Nanobody substitutions against an Acetatifactor DUF302 protein

The target is a DUF302 domain-containing protein from Acetatifactor, possibly a single domain of it.

Target sequence: MDRLAENQYKLDININQMKKVGFKFDHELEEYVYKFPVYKYNGIPLIFCKLGIDEDTKRIWFNVCDSNNILYSPYYYKEFGKNRIIPQIEKEILKVLNKLKATKVN

Starting nanobody (VHH) sequence: EVQLVESGGGLVQPGGSLRLSCAASGYTRGIRITGWYRQAPGKGREFVAAIDRFGGKIYADSVKGRFTISRDNSKNTVYLQMNSLRAEDTAVYYCAASPRGSFSMDYWGQGTQVTVSS

A model of the two together, with the target as the first chain:
Amino acid sequence: MDRLAENQYKLDININQMKKVGFKFDHELEEYVYKFPVYKYNGIPLIFCKLGIDEDTKRIWFNVCDSNNILYSPYYYKEFGKNRIIPQIEKEILKVLNKLKATKVN
Amino acid sequence: EVQLVESGGGLVQPGGSLRLSCAASGYTRGIRITGWYRQAPGKGREFVAAIDRFGGKIYADSVKGRFTISRDNSKNTVYLQMNSLRAEDTAVYYCAASPRGSFSMDYWGQGTQVTVSS
């Protein structure tokens, strides 16, 4: 089964609703971004998800990165083999999508 | 539809530097990831570096510490700064872009030649 990918969910909310649920405007990106940890070790967040909403389609897009904004390569490259924290990362992303009330797109 | 145009390739001595540019036009709002691939004669195309819409970056092990990817959103342009160049970096460098959060690239540039030779 493939990794949880963006474009599987949509969330049709306006800017006021985005702010209310915790999206913050990123001035460098000029977009509203919801950032949250998806993996911690000894209470220290090591891997994060940044999540945004496509203005045109309302579909969710996100990345998975470390604290230095380097994409977490085991999430993106299947050839890195099995990685036991990937299911934990996906569980945390799904938990947030559910909290935000994003809906799956068939 | 997206068009990608590379520039900045050329001939350089070992240890030298080059900066590649990838200018995007068309429906650029749909681009999630922009990356660089390279292909040497008789070899397969290999991943070099990528940057996503949130500024997340990734590098192939062979270029870490020598190459830096960056983006200027106001110009819809992604850059690859290549330092400490080696003969094995000689290749045609292709810019590629994906409308998804994966490295499945839909759009490709024409390529720009980088030659590292004494």
């Amino acid at each position: 089964m493939d990794r949880l990918a963006e474009n599987q969910y949509k969330l049709d909310i306006n800017i006021n609703q985005m702010k209310k649920v915790g999206f913050k405007f990123d001035h460098e990106l000029e977009e509203y971004v919801y950032k949250f940890p998806v993996y911690k070790y000894n209470g220290i967040p090591l891997i994060f998800c940044k999540l945004g909403i496509d203005e045109d389609t309302k579909r969710i897009w996100f990345n998975v990165c470390d604290s230095n904004n380097i994409l977490y390569s085991p999430y993106y490259y299947k050839e890195f083999g099995k990685n036991r924290i990937i299911p934990q990362i996906e569980k945390e992303i799904l938990k947030v999508l559910n909290k935000l009330k994003a809906t799956k797109v068939n | 539809e997206v068009q990608l145009v590379e520039s900045g390739g050329g001939l350089v001595q070992p240890g030298g530097s080059l900066r590649l540019s990838c200018a995007a036009s068309g429906y650029t709002r749909g681009i999630r990831i922009t990356g660089w691939y390279r292909q040497a004669p008789g070899k397969g195309r290999e991943f070099v570096a990528a940057i996503d819409r949130f500024g997340g970056k990734i590098y192939a092990d062979s270029v870490k510490g020598r190459f830096t990817i960056s983006r200027d959103n106001s110009k819809n342009t992604v850059y690859l700064q290549m330092n400490s160049l080696r003969a094995e970096d000689t290749a045609v460098y292709y810019c590629a872009a994906s409308p998804r959060g994966s490295f499945s690239m839909d759009y490709w540039g024409q390529g720009t030649q980088v030659t590292v030779s004494s």

The target site spans strand residues K50 to D54 and W61 to N63, loop residues L29, D56 and N69 to L71, and helical residues around Y76. Numbering is sequential along each chain, not by an antibody scheme. All structures and binding effects here are computed, and would need experiments to confirm them. The parent is the best design so far, initially the starting nanobody.

Mutant 1 carries Y27N, R32P and F54V. Predicted binding is much weaker. In CDR1, proline loses R32's salt bridges to target E6 and D54, while position 27 has no steady contact either way. In CDR2, the smaller valine no longer reaches target L29, V33 or L51, probably leaving a hydrophobic patch underfilled.

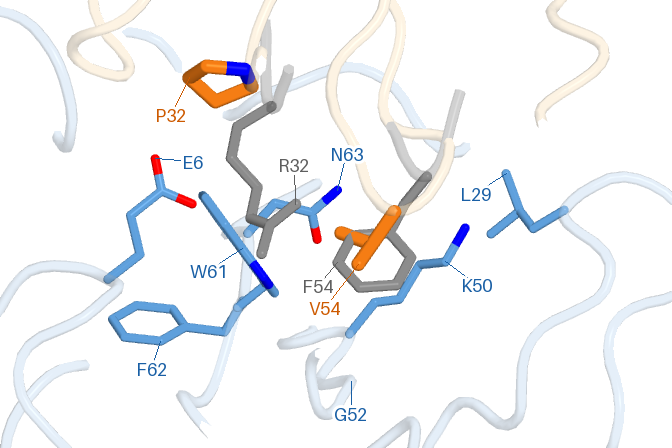
F54V and R32P near target E6, L29 and W61, with old side chains gray, new ones orange and target residues blue. Here and below, any dashes link polar atoms that lie close in one sampled model; the text follows the consensus of the predictions, so the two can differ.

Mutant 2 combines R29S, R53T and F103G, and the predicted effect is strongly negative. No reliable complex emerges. The substitutions remove side chains that bridged to target D56 and E31 and lay against target L71 and Y77, any of which could matter.

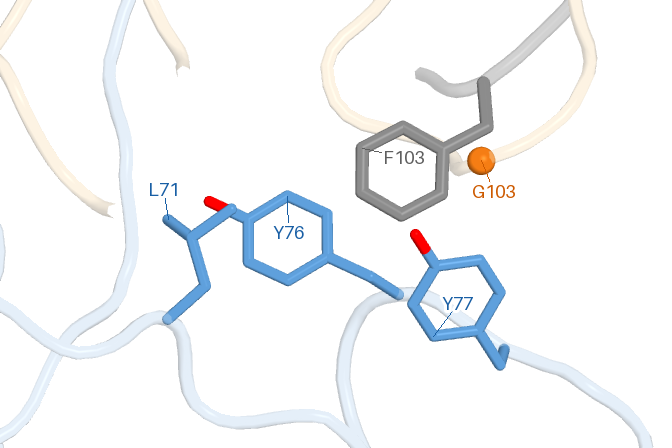
F103G beside target L71, Y76 and Y77.

With F54Y, R100S and G101N, mutant 3 has weaker predicted binding. Tyrosine loses packing against target V33, L51 and N63, perhaps because its hydroxyl displaces the ring. In CDR3, S100 makes no steady contact, and N101's packing against target E6, W61 and Y76 apparently cannot compensate.

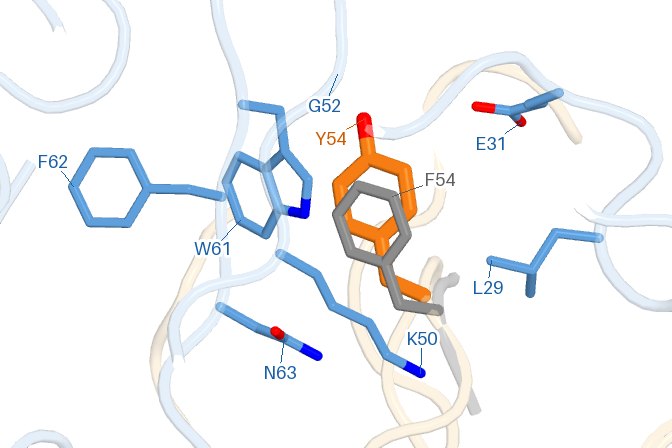
F54Y among target L29, K50, W61 and N63.

Mutant 4 introduces G56A and K57T in CDR2. The predicted effect is positive, and it becomes the parent. Alanine rests against target N69 and L71, which glycine only grazed, while threonine keeps the backbone hydrogen bonds to both. The added methyl at 56 plausibly tightens the fit, though neither substitution is tested alone.

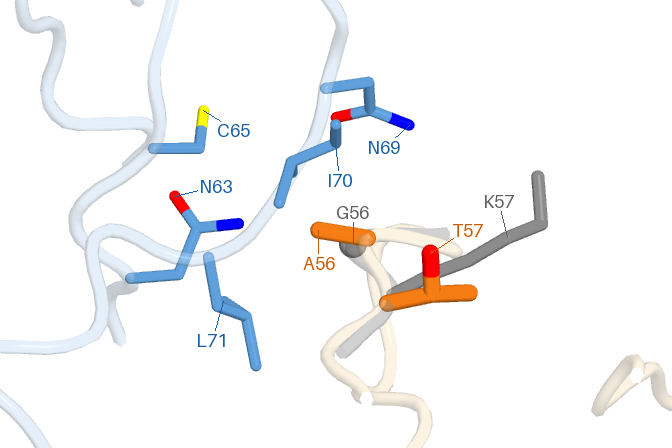
G56A and K57T along target N69, I70 and L71.

Mutant 5, R29L with T57S, gives weaker predicted binding. Serine preserves the backbone pairing, but leucine cannot replace R29's salt bridge to target D56, and binder R32 loses its bridge to target D54. Leaving these acids unpaired may be the cost.

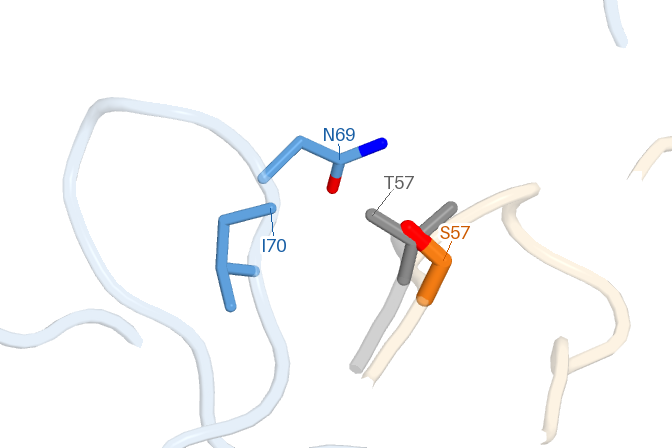
T57S next to target N69 and I70.

For mutant 6, with I58L, R100L and F103P, the predicted effect is strongly negative. The binder shifts position. L100 finds target N7 and W61, but L58 slips off target L71 and proline gives up F103's contact with target Y76. Losing that ring may unseat CDR3.

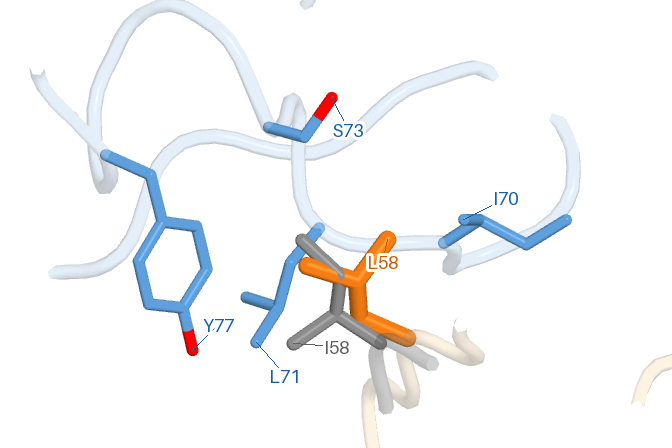
I58L near target L71, S73 and Y77.

Mutant 7 carries T57I, S102P and S104T. Predicted binding weakens. I57 keeps the backbone bonds, and T104 loses only a glancing contact. Proline meets target Y76 but lacks the hydroxyl of S102, whose lost hydrogen bond to target E6 may contribute.

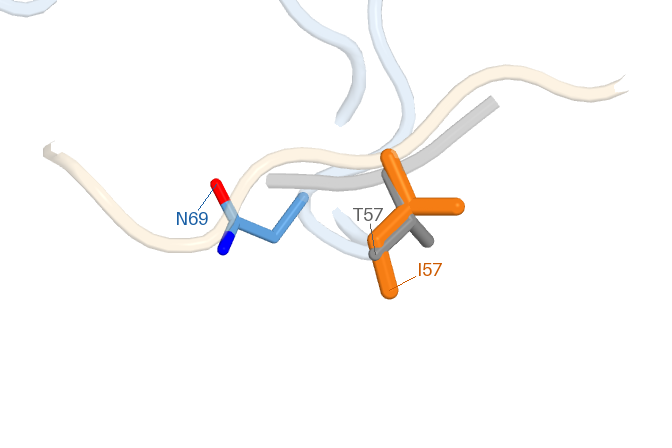
T57I beside target N69.

R53L and I58L, in mutant 8, leave predicted binding essentially unchanged, and the parent stays. L58 covers target L71, S73 and Y77 as isoleucine did. L53 remains against target W61 without the salt bridge to target E31, suggesting that this bridge is dispensable.

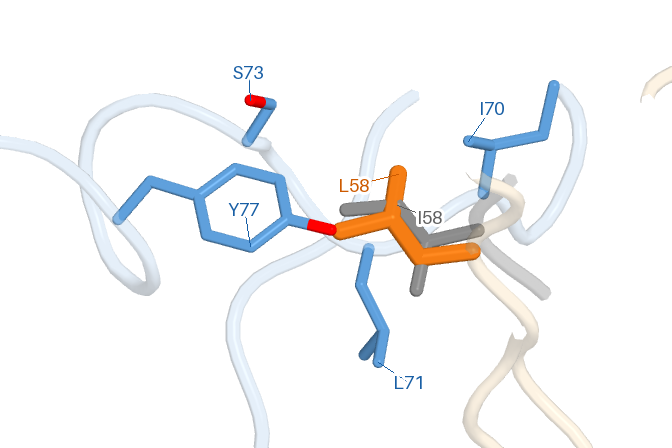
I58L with target I70, L71, S73 and Y77.

Mutant 9 brings R53W, P99L and G101I. Predicted binding is stronger, and all three pass into the parent. Isoleucine packs against target F62, N63 and Y76, where glycine offered almost nothing. Tryptophan trades the salt bridge to target E31 for a hydrogen bond and reaches target L29, while L99 only brushes target W61. Added hydrophobic burial is a likely reason, but the credit cannot be divided.

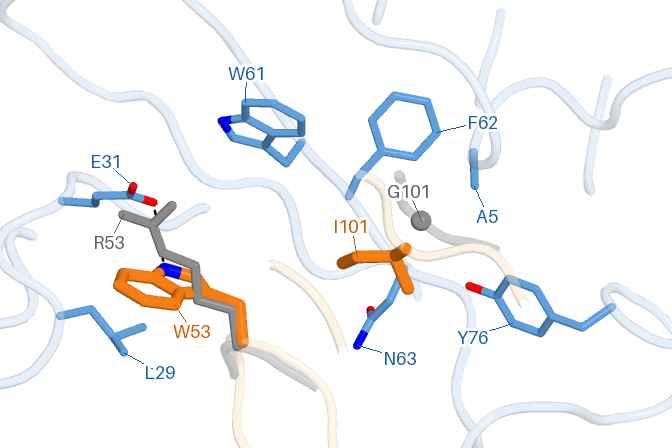
G101I and R53W among target L29, E31, F62 and Y76.

Mutant 10 has F54L, I58D and R100I, with a large negative predicted effect. Of F54's broad patch, leucine retains only target L29 and N63. Aspartate puts a charge against hydrophobic target L71, and I100 loses the hydrogen bond to the target's E6 backbone. Each could contribute.

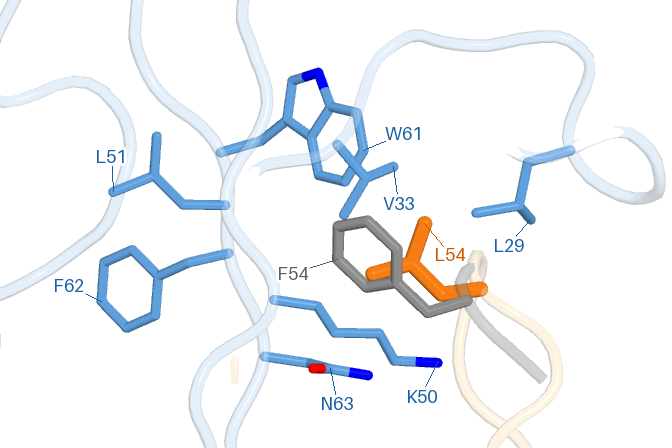
F54L among target L29, V33, W61 and N63.

In mutant 11, R32N, T57V and L99R make predicted binding much weaker. N32 loses arginine's contacts with target E31 and W61, and R99 finds no steady partner. V57 keeps the backbone bond to target L71 but not N69. Binder W53 and R100 also lose hydrogen bonds, so the damage appears distributed.

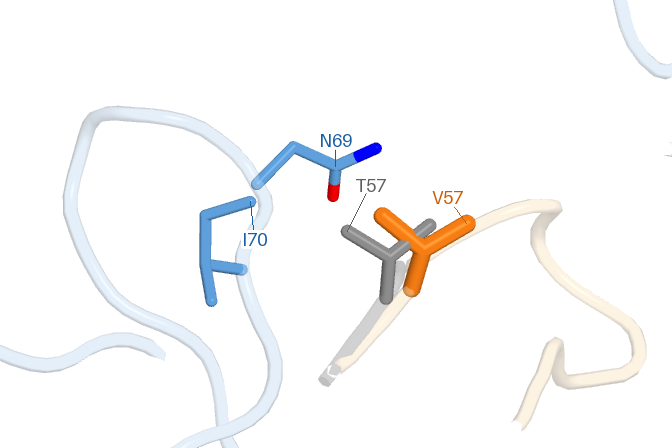
T57V next to target N69 and I70.

Mutant 12 combines R32H, T57S and S102L. The predicted effect is strongly negative. Histidine stays on target W61 without bridging to target E31, leucine moves from target E6 to Y76 and K78, and serine keeps the backbone pairing. Binder W53 and R100 again lose hydrogen bonds, but no single contact explains so large a drop.

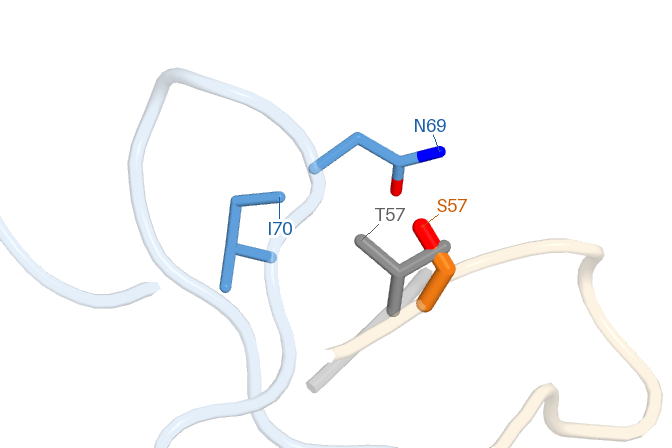
T57S beside target N69 and I70.

With F54D, I58T and L99I, mutant 13 shows much weaker predicted binding. Its placement is too uncertain to read contacts. A carboxylate probably suits the largely nonpolar surroundings of binder F54 poorly, and threonine offers target L71 less hydrophobic surface.

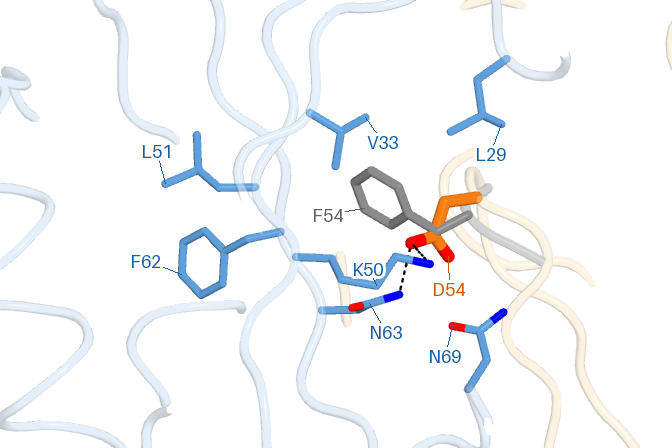
F54D with target L29, V33, L51 and F62.

Mutant 14 carries R32N, I58L and the reversion W53R. The predicted effect is positive, making it the parent. N32 and R53 lie against target W61, giving up contacts with target E31, and L58 keeps target L71. Elsewhere, binder R29 regains target D56, while binder I33 packs against target Y76 and binder F103 pairs with its backbone. These indirect gains may explain the result. R32N and I58L both appeared in losing mutants, so context seems to matter.

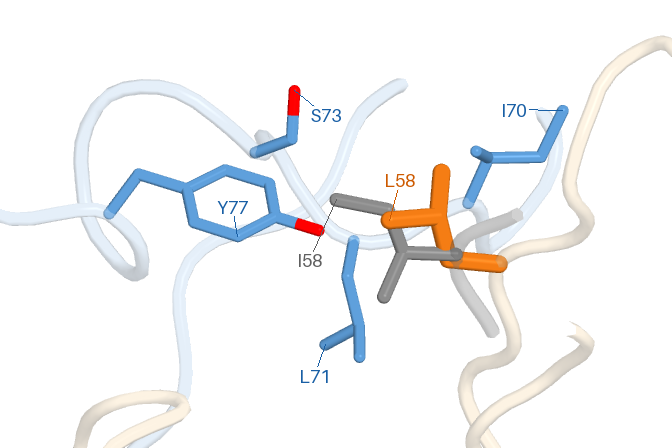
I58L alongside target L71, S73 and Y77.

Mutant 15 introduces R53Q, F54Y and I101W, and predicted binding is far weaker. The binder shifts. Y54 retains only target L29 and W61, Q53 scarcely reaches target W61, and W101 leaves target Y75 and Y76 for A5 and W61. Binder F103 loses its backbone pairing. The larger rings may not fit the parent's arrangement.

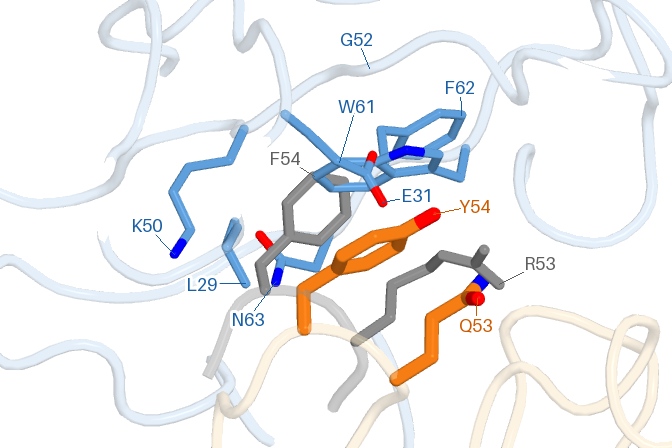
F54Y and R53Q near target L29, E31 and W61.

For mutant 16, with R53Y, L99I and S102D, the predicted effect is strongly negative. No dependable binding arrangement is found, so the cause is unresolved. In the parent, R53 rests on target W61, while L99 and S102 only skim the target.

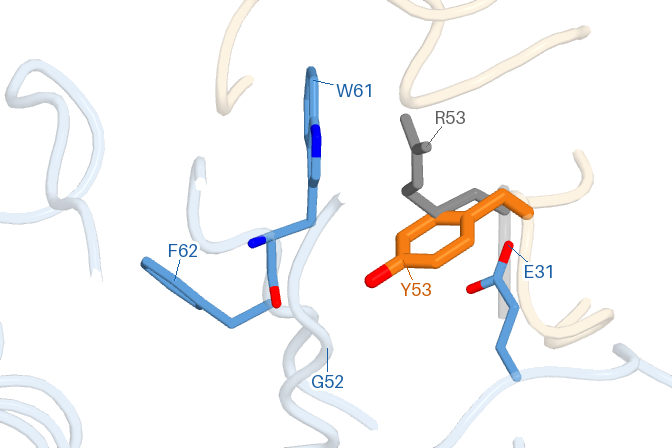
R53Y, laid onto the parent's pose, near target E31, W61 and F62.

The best design is mutant 14, with much stronger predicted binding than the start. It carries R32N, G56A, K57T, I58L, P99L and G101I.

Final sequence: EVQLVESGGGLVQPGGSLRLSCAASGYTRGINITGWYRQAPGKGREFVAAIDRFGATLYADSVKGRFTISRDNSKNTVYLQMNSLRAEDTAVYYCAASLRISFSMDYWGQGTQVTVSS

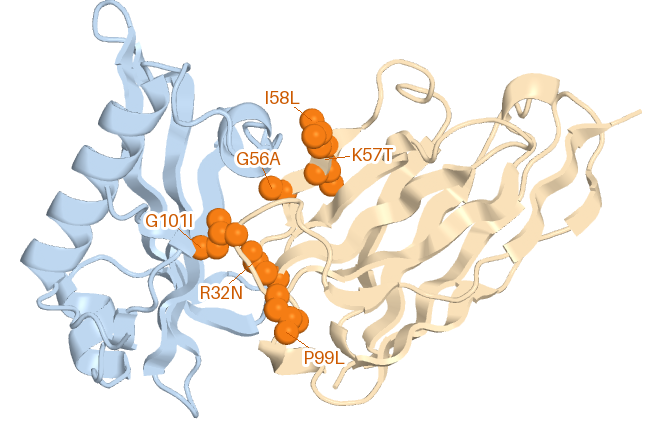
The final complex, with the target pale blue, the binder pale orange and side chains that differ from the start as orange spheres.

The predictions favor an interface built around binder F54, whose ring fills the patch lined by target L29, V33, K50 to G52 and W61 to N63. Beside it, they favor alanine at binder 56, threonine at 57 with its backbone paired to target N69 and L71, and isoleucine or leucine at 58. In CDR3, the favored design sets I101 and F103 against the target's aromatic residues around Y76. Binder R29 supplies positive charge for target D54 and D56, whereas binder positions 32 and 53 tolerate some variety and need not bridge to target E31.

The main thing to avoid is replacing F54, since every mutant that does so has weaker predicted binding. Glycine or proline at binder 103, polar residues at 58 and loss of R29 are also disfavored. All these preferences are inferred from substitutions made in combination.